Scientist: A tryptophan stands out on the strands of our target, a small secreted protein from Penicillium, and an 89-residue minibinder is modelled against that face.

The target sequence is MQISQLLLATGLFASSIFAAPIANSDWTIRDMKRVCNSENTSCTWTFGIDSGSGITDCTYVVEADDASHADGGLSKCGEYSVSSGWSGQFDPTNGFTTFSVVNDETRQQIWPGYEDSQLVSGEVVKPDQSYPPTALP

The starting binder is MTIYLPLVVKRKGKKPKVLGEAALKDGEVSFAFQTEEAEEEFEEVLEEEEELLEEIEEALEEAEEMVKSGTLKSNEEPVFVPKPFNIDQ

Computed backbone of the complex, before any changes:
């Protein structure tokens, strides 16, 4: 059983996280929306990845039975690797999609998240959501 | 290999929120949090749920097996699995 590194993580993150989430370092996911076909066999996510040096437009397609509730595969958007997973564990009628967005060159990563209720009728999610990136080891 | 998955908390009347991530490397589990507040929130949950750490380890081990078997396609350098471990409050 290899649990119990919580104390080390607690001490380390207490100091640096208060300094790190300053606005200049946050990434913003801009104009997120999801549009699914009528059969719910294909959902297209469109969004911009804004890490502060420009916006990388991303079109991310999930194809599956019940596509709005499916995990997405790994694909590239410019310098970013993107994947997604859906969970209905909290509420199967209003699930939650989590993305992994990784800049493979700078080795930084964020976990954007969206509820199904934010995505209804293919509307653009407002306001845009921002995240402090985590540096990879 | 190193596997990361997100830790997501849902509190009544609030949107789900990513607190940070759990990692598995060479059989060792570790955590990283986005803020001190997120870390404190996670510590509070641990006091209330005795089995939570074991459940997180099991989720990480399952994710590792999915990557190793090819069931989940992934990068070869640290694997980020967007299948959250969900904490319902």
């Amino acid at each position: 059983m290899q649990i119990s590194q919580l104390l080390l993580a607690t001490g380390l993150f207490a100091s640096s996280i208060f300094a790190a989430p300053i606005a200049n370092s946050d990434w913003t996911i801009r104009d997120m929306k999801r549009v699914c076909n009528s059969e719910n066999t294909s959902c297209t996510w469109t969004f911009g990845i804004d890490s502060g040096s420009g916006i990388t437009d991303c079109t991310y397609v999930v194809e599956a039975d019940d596509a709005s509730h499916a995990d997405g595969g790994l694909s590239k958007c410019g310098e970013y690797s993107v994947s997604s997973g859906w969970s209905g564990q909290f509420d199967p009628t209003n699930g939650f999609t989590t993305f992994s967005v990784v800049n493979d060159e700078t080795r930084q990563q964020i976990w954007p998240g969206y509820e199904d209720s934010q995505l209804v009728s293919g509307e653009v999610v407002k306001p845009d959501q921002s995240y402090p990136p985590t540096a990879l080891p | 290999m190193t596997i990361y998955l997100p830790l997501v908390v849902k509190r009544k009347g609030k949107k789900p929120k990513v607190l940070g991530e759990a990692a598995l490397k060479d059989g060792e589990v570790s955590f990283a949090f986005q803020t001190e507040e997120a870390e404190e929130e996670f510590e509070e949950v641990l006091e209330e749920e005795e089995e939570l750490l074991e459940e997180i380890e099991e989720a990480l081990e399952e994710a590792e097996e999915m990557v190793k078997s090819g069931t989940l396609k992934s990068n070869e350098e640290p694997v980020f699995v967007p299948k959250p471990f969900n904490i319902d409050q």

How should I read the comparisons?

Colleague: The structures and outcomes are all computed predictions, untested by experiment. Each variant makes one replacement in the binder and is compared with the template, meaning the best design so far.

Scientist: What's the predicted binding verdict on P16R?

Colleague: Favorable: stronger binding is predicted, so P16R enters the template. In a binder loop, Pro16 rests against the target's Phe90, Phe96 and Glu115. Arginine keeps the latter two, adds Gly95, hydrogen-bonds to the Asn94 backbone, and engages Glu115 through a salt bridge and a backbone hydrogen bond. These polar links probably outweigh the Phe90 packing lost by this position and binder Val8 as the pose shifts.

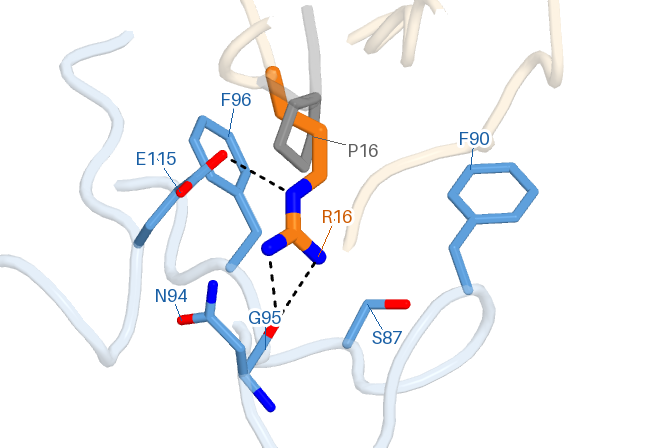
P16R, with the old side chain gray, the new one orange, and target residues including Phe90, Asn94, Phe96 and Glu115 blue. These views use one predicted model apiece and draw its polar contacts as dashes; the text goes by what most predictions agree on, which may be fewer bonds.

Scientist: Is K15L tolerated without loss of predicted affinity?

Colleague: No, computed affinity falls sharply. The binder's loop residue Lys15 lies against target Glu115, and with leucine the binder cannot be placed reliably. A positive charge may matter beside that acid.

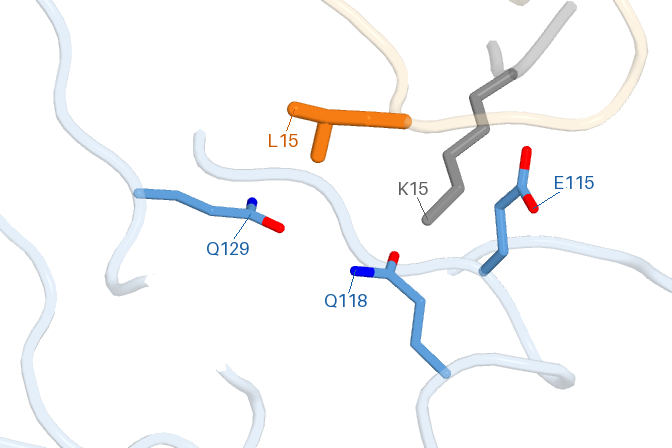
K15L with target Glu115, Gln118 and Gln129.

Scientist: Describe how the D88Y variant is modelled to bind compared with the template.

Colleague: It is predicted to bind far more weakly. Asp88, on the binder's fifth strand, touches target Phe90. Tyrosine might seem a natural partner for that ring, but it yields no dependable complex, perhaps because the position needs a small or acidic side chain.

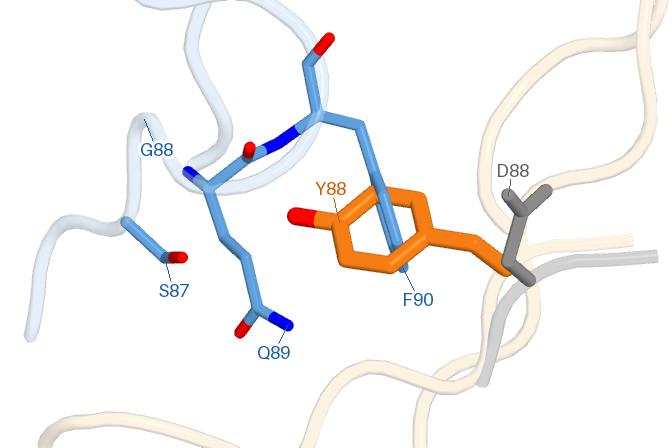
D88Y laid onto the earlier design's pose, with target Ser87, Gln89 and Phe90.

Scientist: What's the verdict on F33R?

Colleague: Unfavorable: much weaker predicted binding. Neither residue makes a lasting target contact from this spot on the binder's third strand, yet the binder moves and its Pro82 leaves target Phe99. The effect is presumably indirect, with a charge disturbing the binder's own packing.

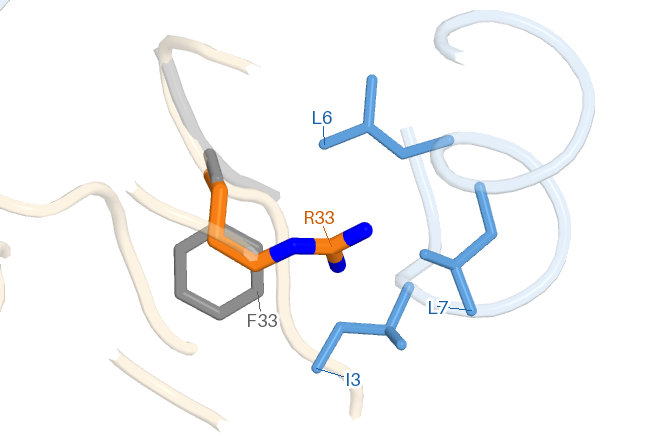
F33R, with the old binder laid onto the new pose and target Ile3, Leu6 and Leu7 drawn.

Scientist: Is R16Q tolerated?

Colleague: No, much of the expected affinity is lost. Glutamine lies against target Phe90, Phe96 and Glu115, but lacks arginine's salt bridge and hydrogen bonds. The pose changes, taking binder Tyr4 and Phe80 off target Trp111. Polarity without charge seems insufficient here.

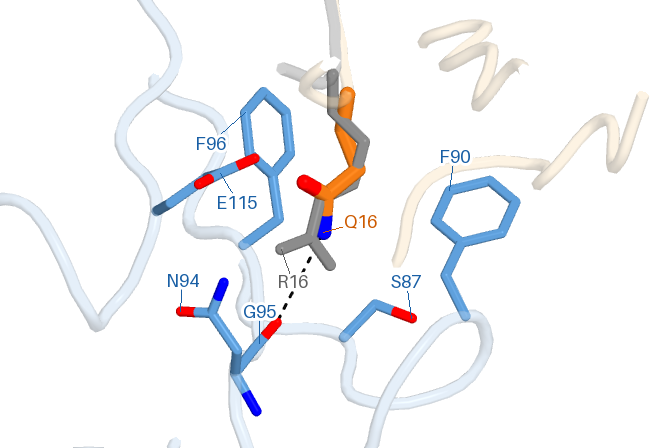
R16Q with target Phe90, Asn94, Phe96 and Glu115.

Scientist: How does K83H compare with the template?

Colleague: It is predicted to bind more tightly and is carried forward. The binder's loop residue Lys83 forms a salt bridge with target Asp71 and a hydrogen bond to the Trp86 backbone. Histidine keeps the Trp86 bond, hydrogen-bonds to Asp71, and nestles against Asp71 and Ser87, so its compact polar ring may fit more snugly. The binder also resettles: its Tyr4 moves from target Trp111 to Pro137, its Val18 reaches target Thr98, and its Pro6 eases away from the target.

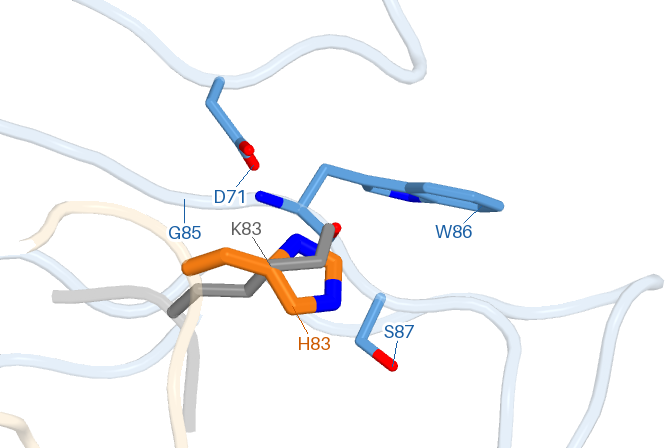
K83H with target Asp71, Gly85, Trp86 and Ser87.

Scientist: What do the predictions make of P6D?

Colleague: Unfavorable: binding is expected to be far weaker. Pro6, on the binder's first strand, now only grazes target Thr98 and Trp111, yet aspartate leaves the docking uncertain. Proline may be holding the strand in a useful shape.

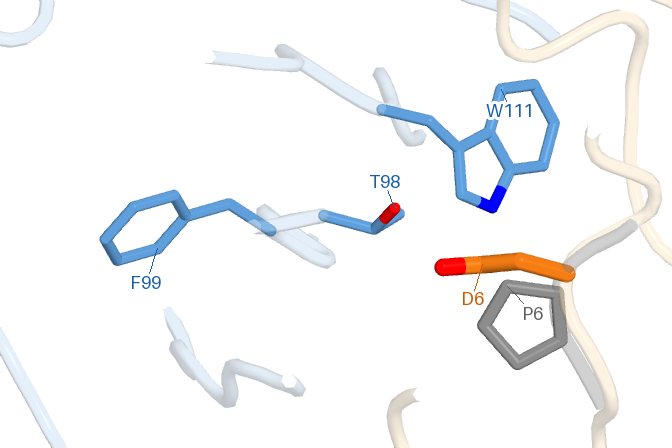
P6D laid onto the earlier design's pose, with target Thr98, Phe99 and Trp111.

Scientist: Does modelled affinity hold up with D88L?

Colleague: No, it drops steeply in the prediction. Binder Asp88 sits against target Phe90, whereas leucine gives no trustworthy arrangement. As with tyrosine, offering that ring a more hydrophobic neighbor apparently cannot make up for removing aspartate.

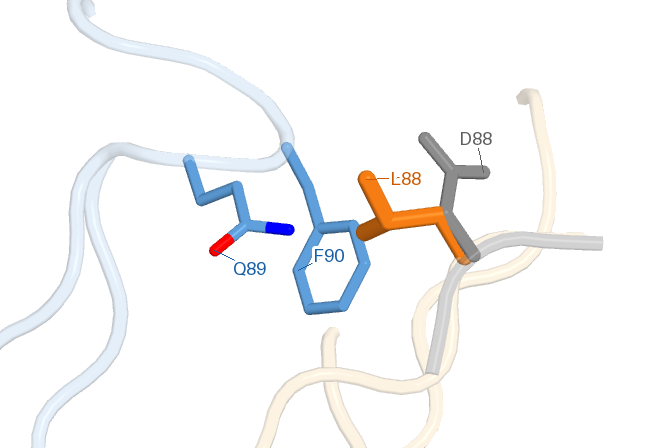
D88L laid onto the earlier design's pose, with target Gln89 and Phe90.

Scientist: Describe how N86F fares against the template.

Colleague: Its computed binding is much weaker. Asn86, on the binder's fifth strand, hydrogen-bonds to target Ser87 and Gln89 while touching Phe90. Phenylalanine's side chain cannot make those bonds, which may be why no convincing complex emerges.

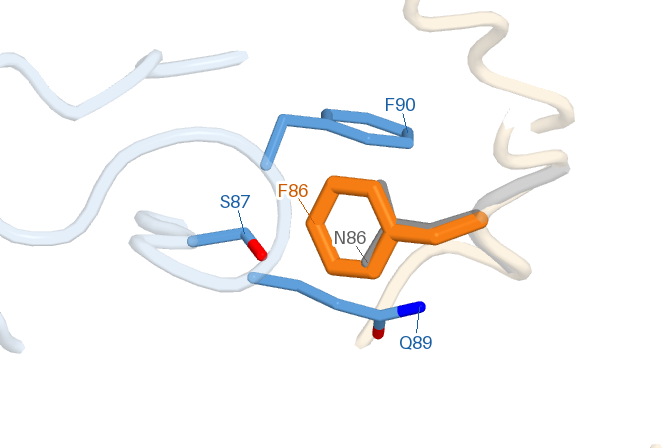
N86F laid onto the earlier design's pose, with target Ser87, Gln89 and Phe90.

Scientist: What's the verdict on E76K?

Colleague: Unfavorable: far weaker binding is predicted. The binder's loop residue Glu76 has no persistent target partner, yet reversing its charge leaves the binder without a reliable placement. The contacts don't explain this.

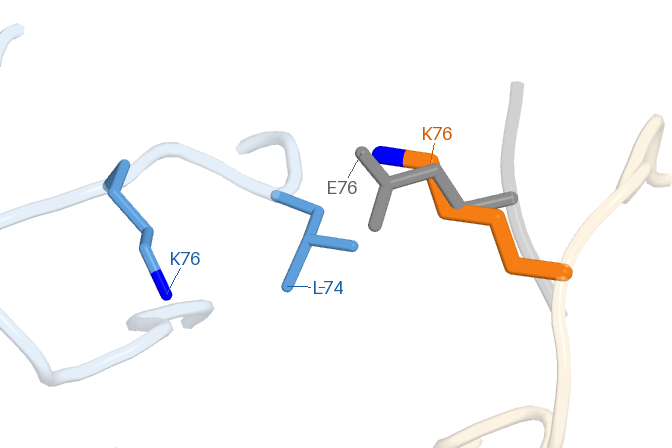
Binder replacement E76K with the target's Leu74 and Lys76.

Scientist: Is P6L tolerated?

Colleague: No, a large loss of affinity is predicted. Leucine could in principle improve on binder Pro6's faint contact with target Thr98 and Trp111, but the complex becomes uncertain. With acidic and hydrophobic replacements both faring poorly, proline's own geometry looks important.

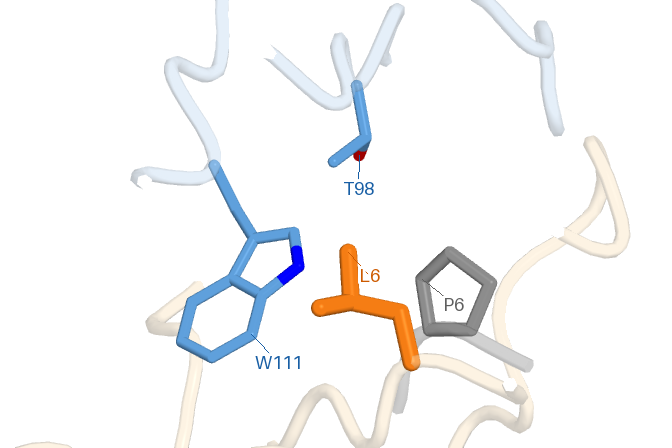
P6L with target Thr98 and Trp111.

Scientist: How does the F80Y variant compare?

Colleague: It is modelled to bind much more weakly than the template. Phe80, on the binder's fourth strand, sits among target Leu74, Val102 and Leu136, while tyrosine retains only Val102. That greasy patch probably accommodates the extra hydroxyl poorly.

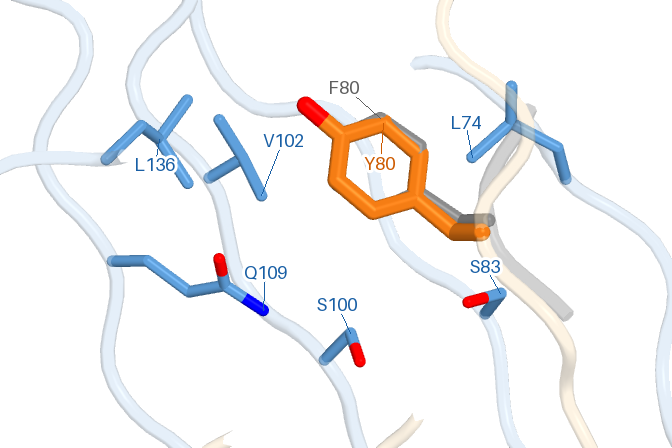
F80Y with target residues including Leu74, Val102 and Leu136.

Scientist: What's the computed verdict on N86Q?

Colleague: Unfavorable: predicted binding weakens greatly. Glutamine keeps the amide that binder Asn86 offers target Ser87 and Gln89, yet no clear docking results. Taken with phenylalanine, this suggests that both the hydrogen-bonding group and its reach matter.

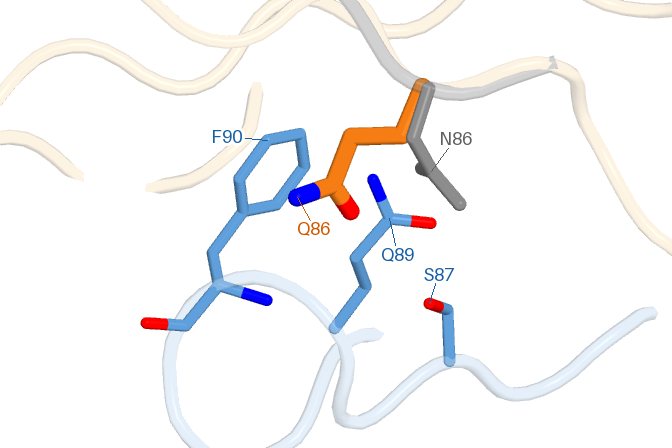
N86Q laid onto the earlier design's pose, with target Ser87, Gln89 and Phe90.

Scientist: Can the template take R16M without losing predicted affinity?

Colleague: No, the computed loss is large. Methionine is long and flexible, but cannot reproduce arginine's salt bridge to target Glu115 or its hydrogen bond to the Asn94 backbone. That may explain why the binder's position becomes doubtful.

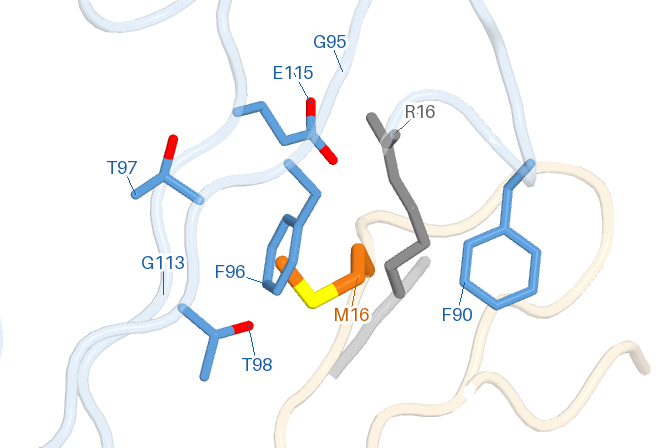
R16M laid onto the earlier design's pose, with target Phe90, Phe96 and Glu115.

Scientist: Describe E21T relative to the template.

Colleague: It is expected to bind far more weakly. Glu21, on the binder's second strand, hydrogen-bonds to target Gln109 and Trp111 and lies against the tryptophan. Threonine gives no dependable pose and is plausibly too short to reach those partners.

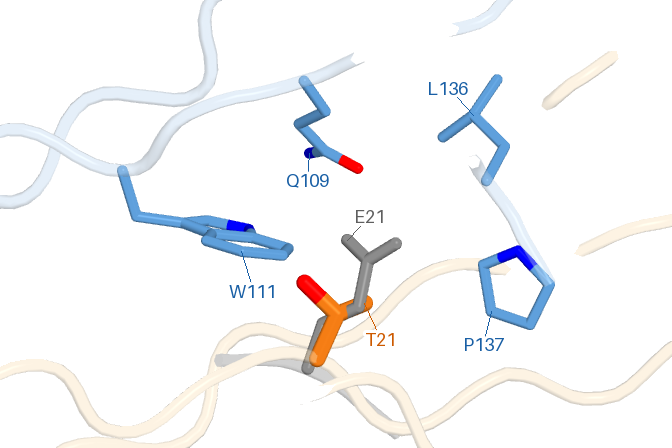
E21T laid onto the earlier design's pose, with target Gln109 and Trp111.

Scientist: What's the verdict on P78D?

Colleague: Favorable: stronger predicted binding, and the variant becomes the template. Pro78, on the binder's fourth strand, has no regular target contact, whereas aspartate forms a salt bridge with target Arg107. That pairing likely outweighs the hydrogen bond lost between binder Tyr4 and the backbone of target Pro137.

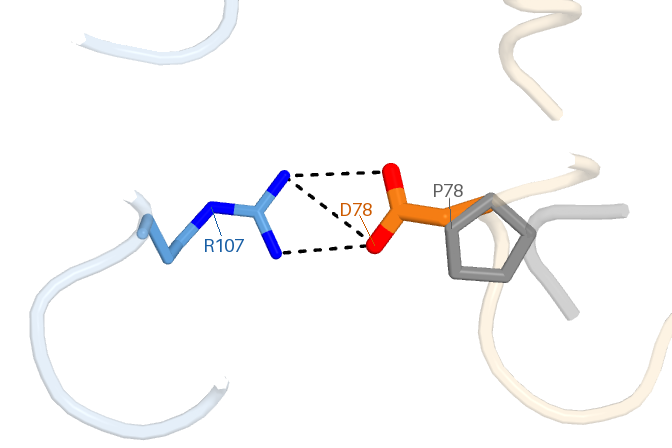
P78D with target Arg107.

Scientist: Is G20K tolerated?

Colleague: No, modelled affinity falls a long way. Gly20, on the binder's second strand, just brushes target Trp111. Lysine gains a hydrogen bond and packing with target Thr134, but other contacts rearrange. Binder Val8 and Val18 leave target Thr98, binder Tyr4 trades target Pro137 for Trp111, and binder Pro6 returns to Thr98 and Trp111. The added bulk seems to cost more across the sheet than it earns locally.

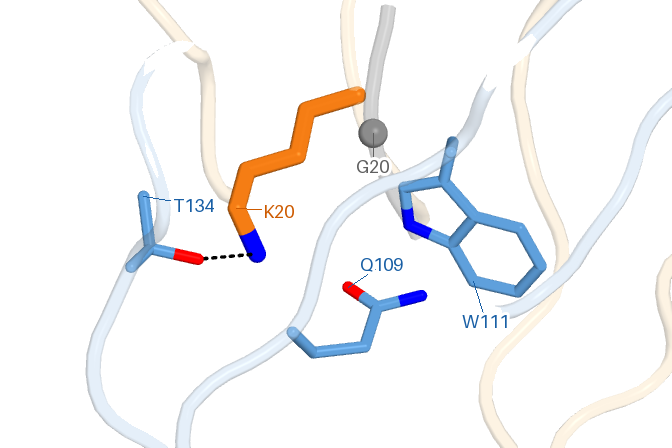
G20K with target Gln109, Trp111 and Thr134.

Scientist: How does K17F compare with the template?

Colleague: It is predicted to bind more weakly. On the binder's second strand, lysine and phenylalanine alike only skim target Phe96. Binder Gln34 loses its hydrogen bond to the target's Trp111 backbone and its contact with Tyr131, though the local contacts don't show why.

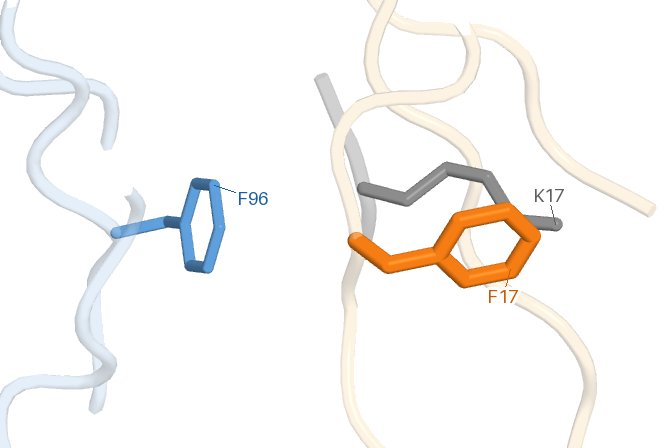
K17F with target Phe96.

Scientist: What's the predicted verdict on R16V?

Colleague: Unfavorable: much weaker computed binding. Valine still meets target Phe90, Phe96 and Glu115, with a backbone hydrogen bond to the last, but the salt bridge and Asn94 bond disappear. The binder shifts, gaining packing through its Pro6 and Phe80 while its Val8 and Val18 leave target Thr98 and its Glu21 releases target Gln109. Like proline, glutamine and methionine, valine suggests that packing cannot replace arginine's charge and reach.

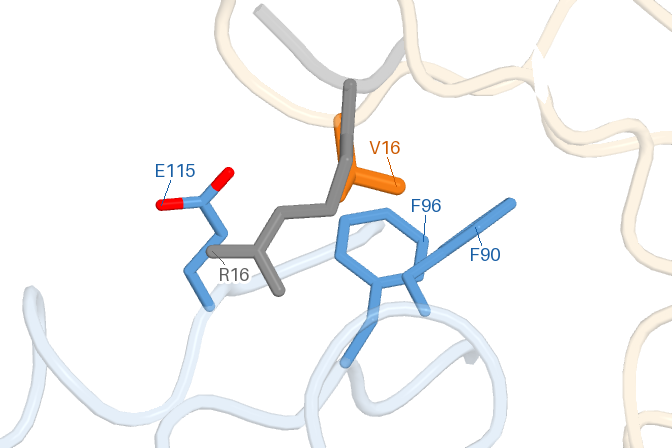
R16V, with the old binder laid onto the new pose and target Phe90, Phe96 and Glu115 drawn.

Scientist: Which design comes out best overall?

Colleague: P16R/K83H/P78D, which has a confidently modelled interface and is predicted to bind far better than the start.

Its sequence is MTIYLPLVVKRKGKKRKVLGEAALKDGEVSFAFQTEEAEEEFEEVLEEEEELLEEIEEALEEAEEMVKSGTLKSNEEDVFVPHPFNIDQ

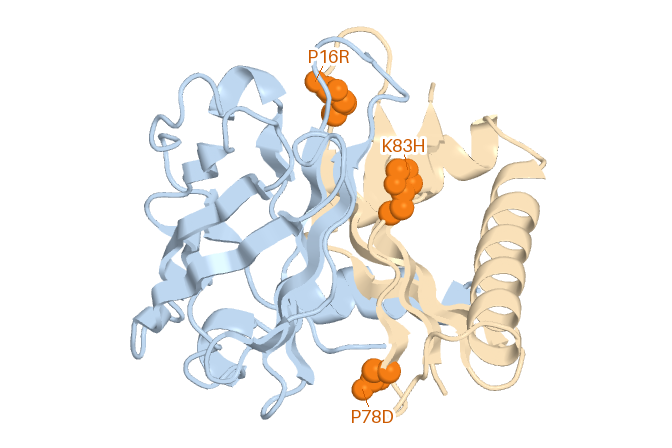
The whole final complex, with the target pale blue, the binder pale orange, and the side chains changed by P16R/K83H/P78D as orange spheres.

Scientist: So what does this target want from a binder?

Colleague: The predictions favor hydrophobic packing supported by well-matched polar partners. The binder's Val8 and Val18 together cover target Phe90, Phe96, Thr98 and Trp111, while binder position 80 suits a nonpolar ring against target Leu74, Val102 and Leu136.

Each predicted gain involves a charged target residue. Arginine at binder position 16 pairs with Glu115 while lying against the phenylalanines, histidine at 83 bonds and packs with Asp71, and aspartate at 78 pairs with Arg107. Hydrogen bonds also appear to need the proper length: a long glutamate at binder position 21 for target Gln109 and Trp111, and a short asparagine at 86 for target Ser87 and Gln89.

The predictions also favor keeping the binder's Pro6, Lys15, Lys17, Gly20, Phe33, Glu76 and Asp88, although several hardly meet the target. They argue against neutralizing position 16, crowding position 20, adding a hydroxyl at 80, or swapping a polar side chain for a hydrophobic one merely because a target ring is nearby.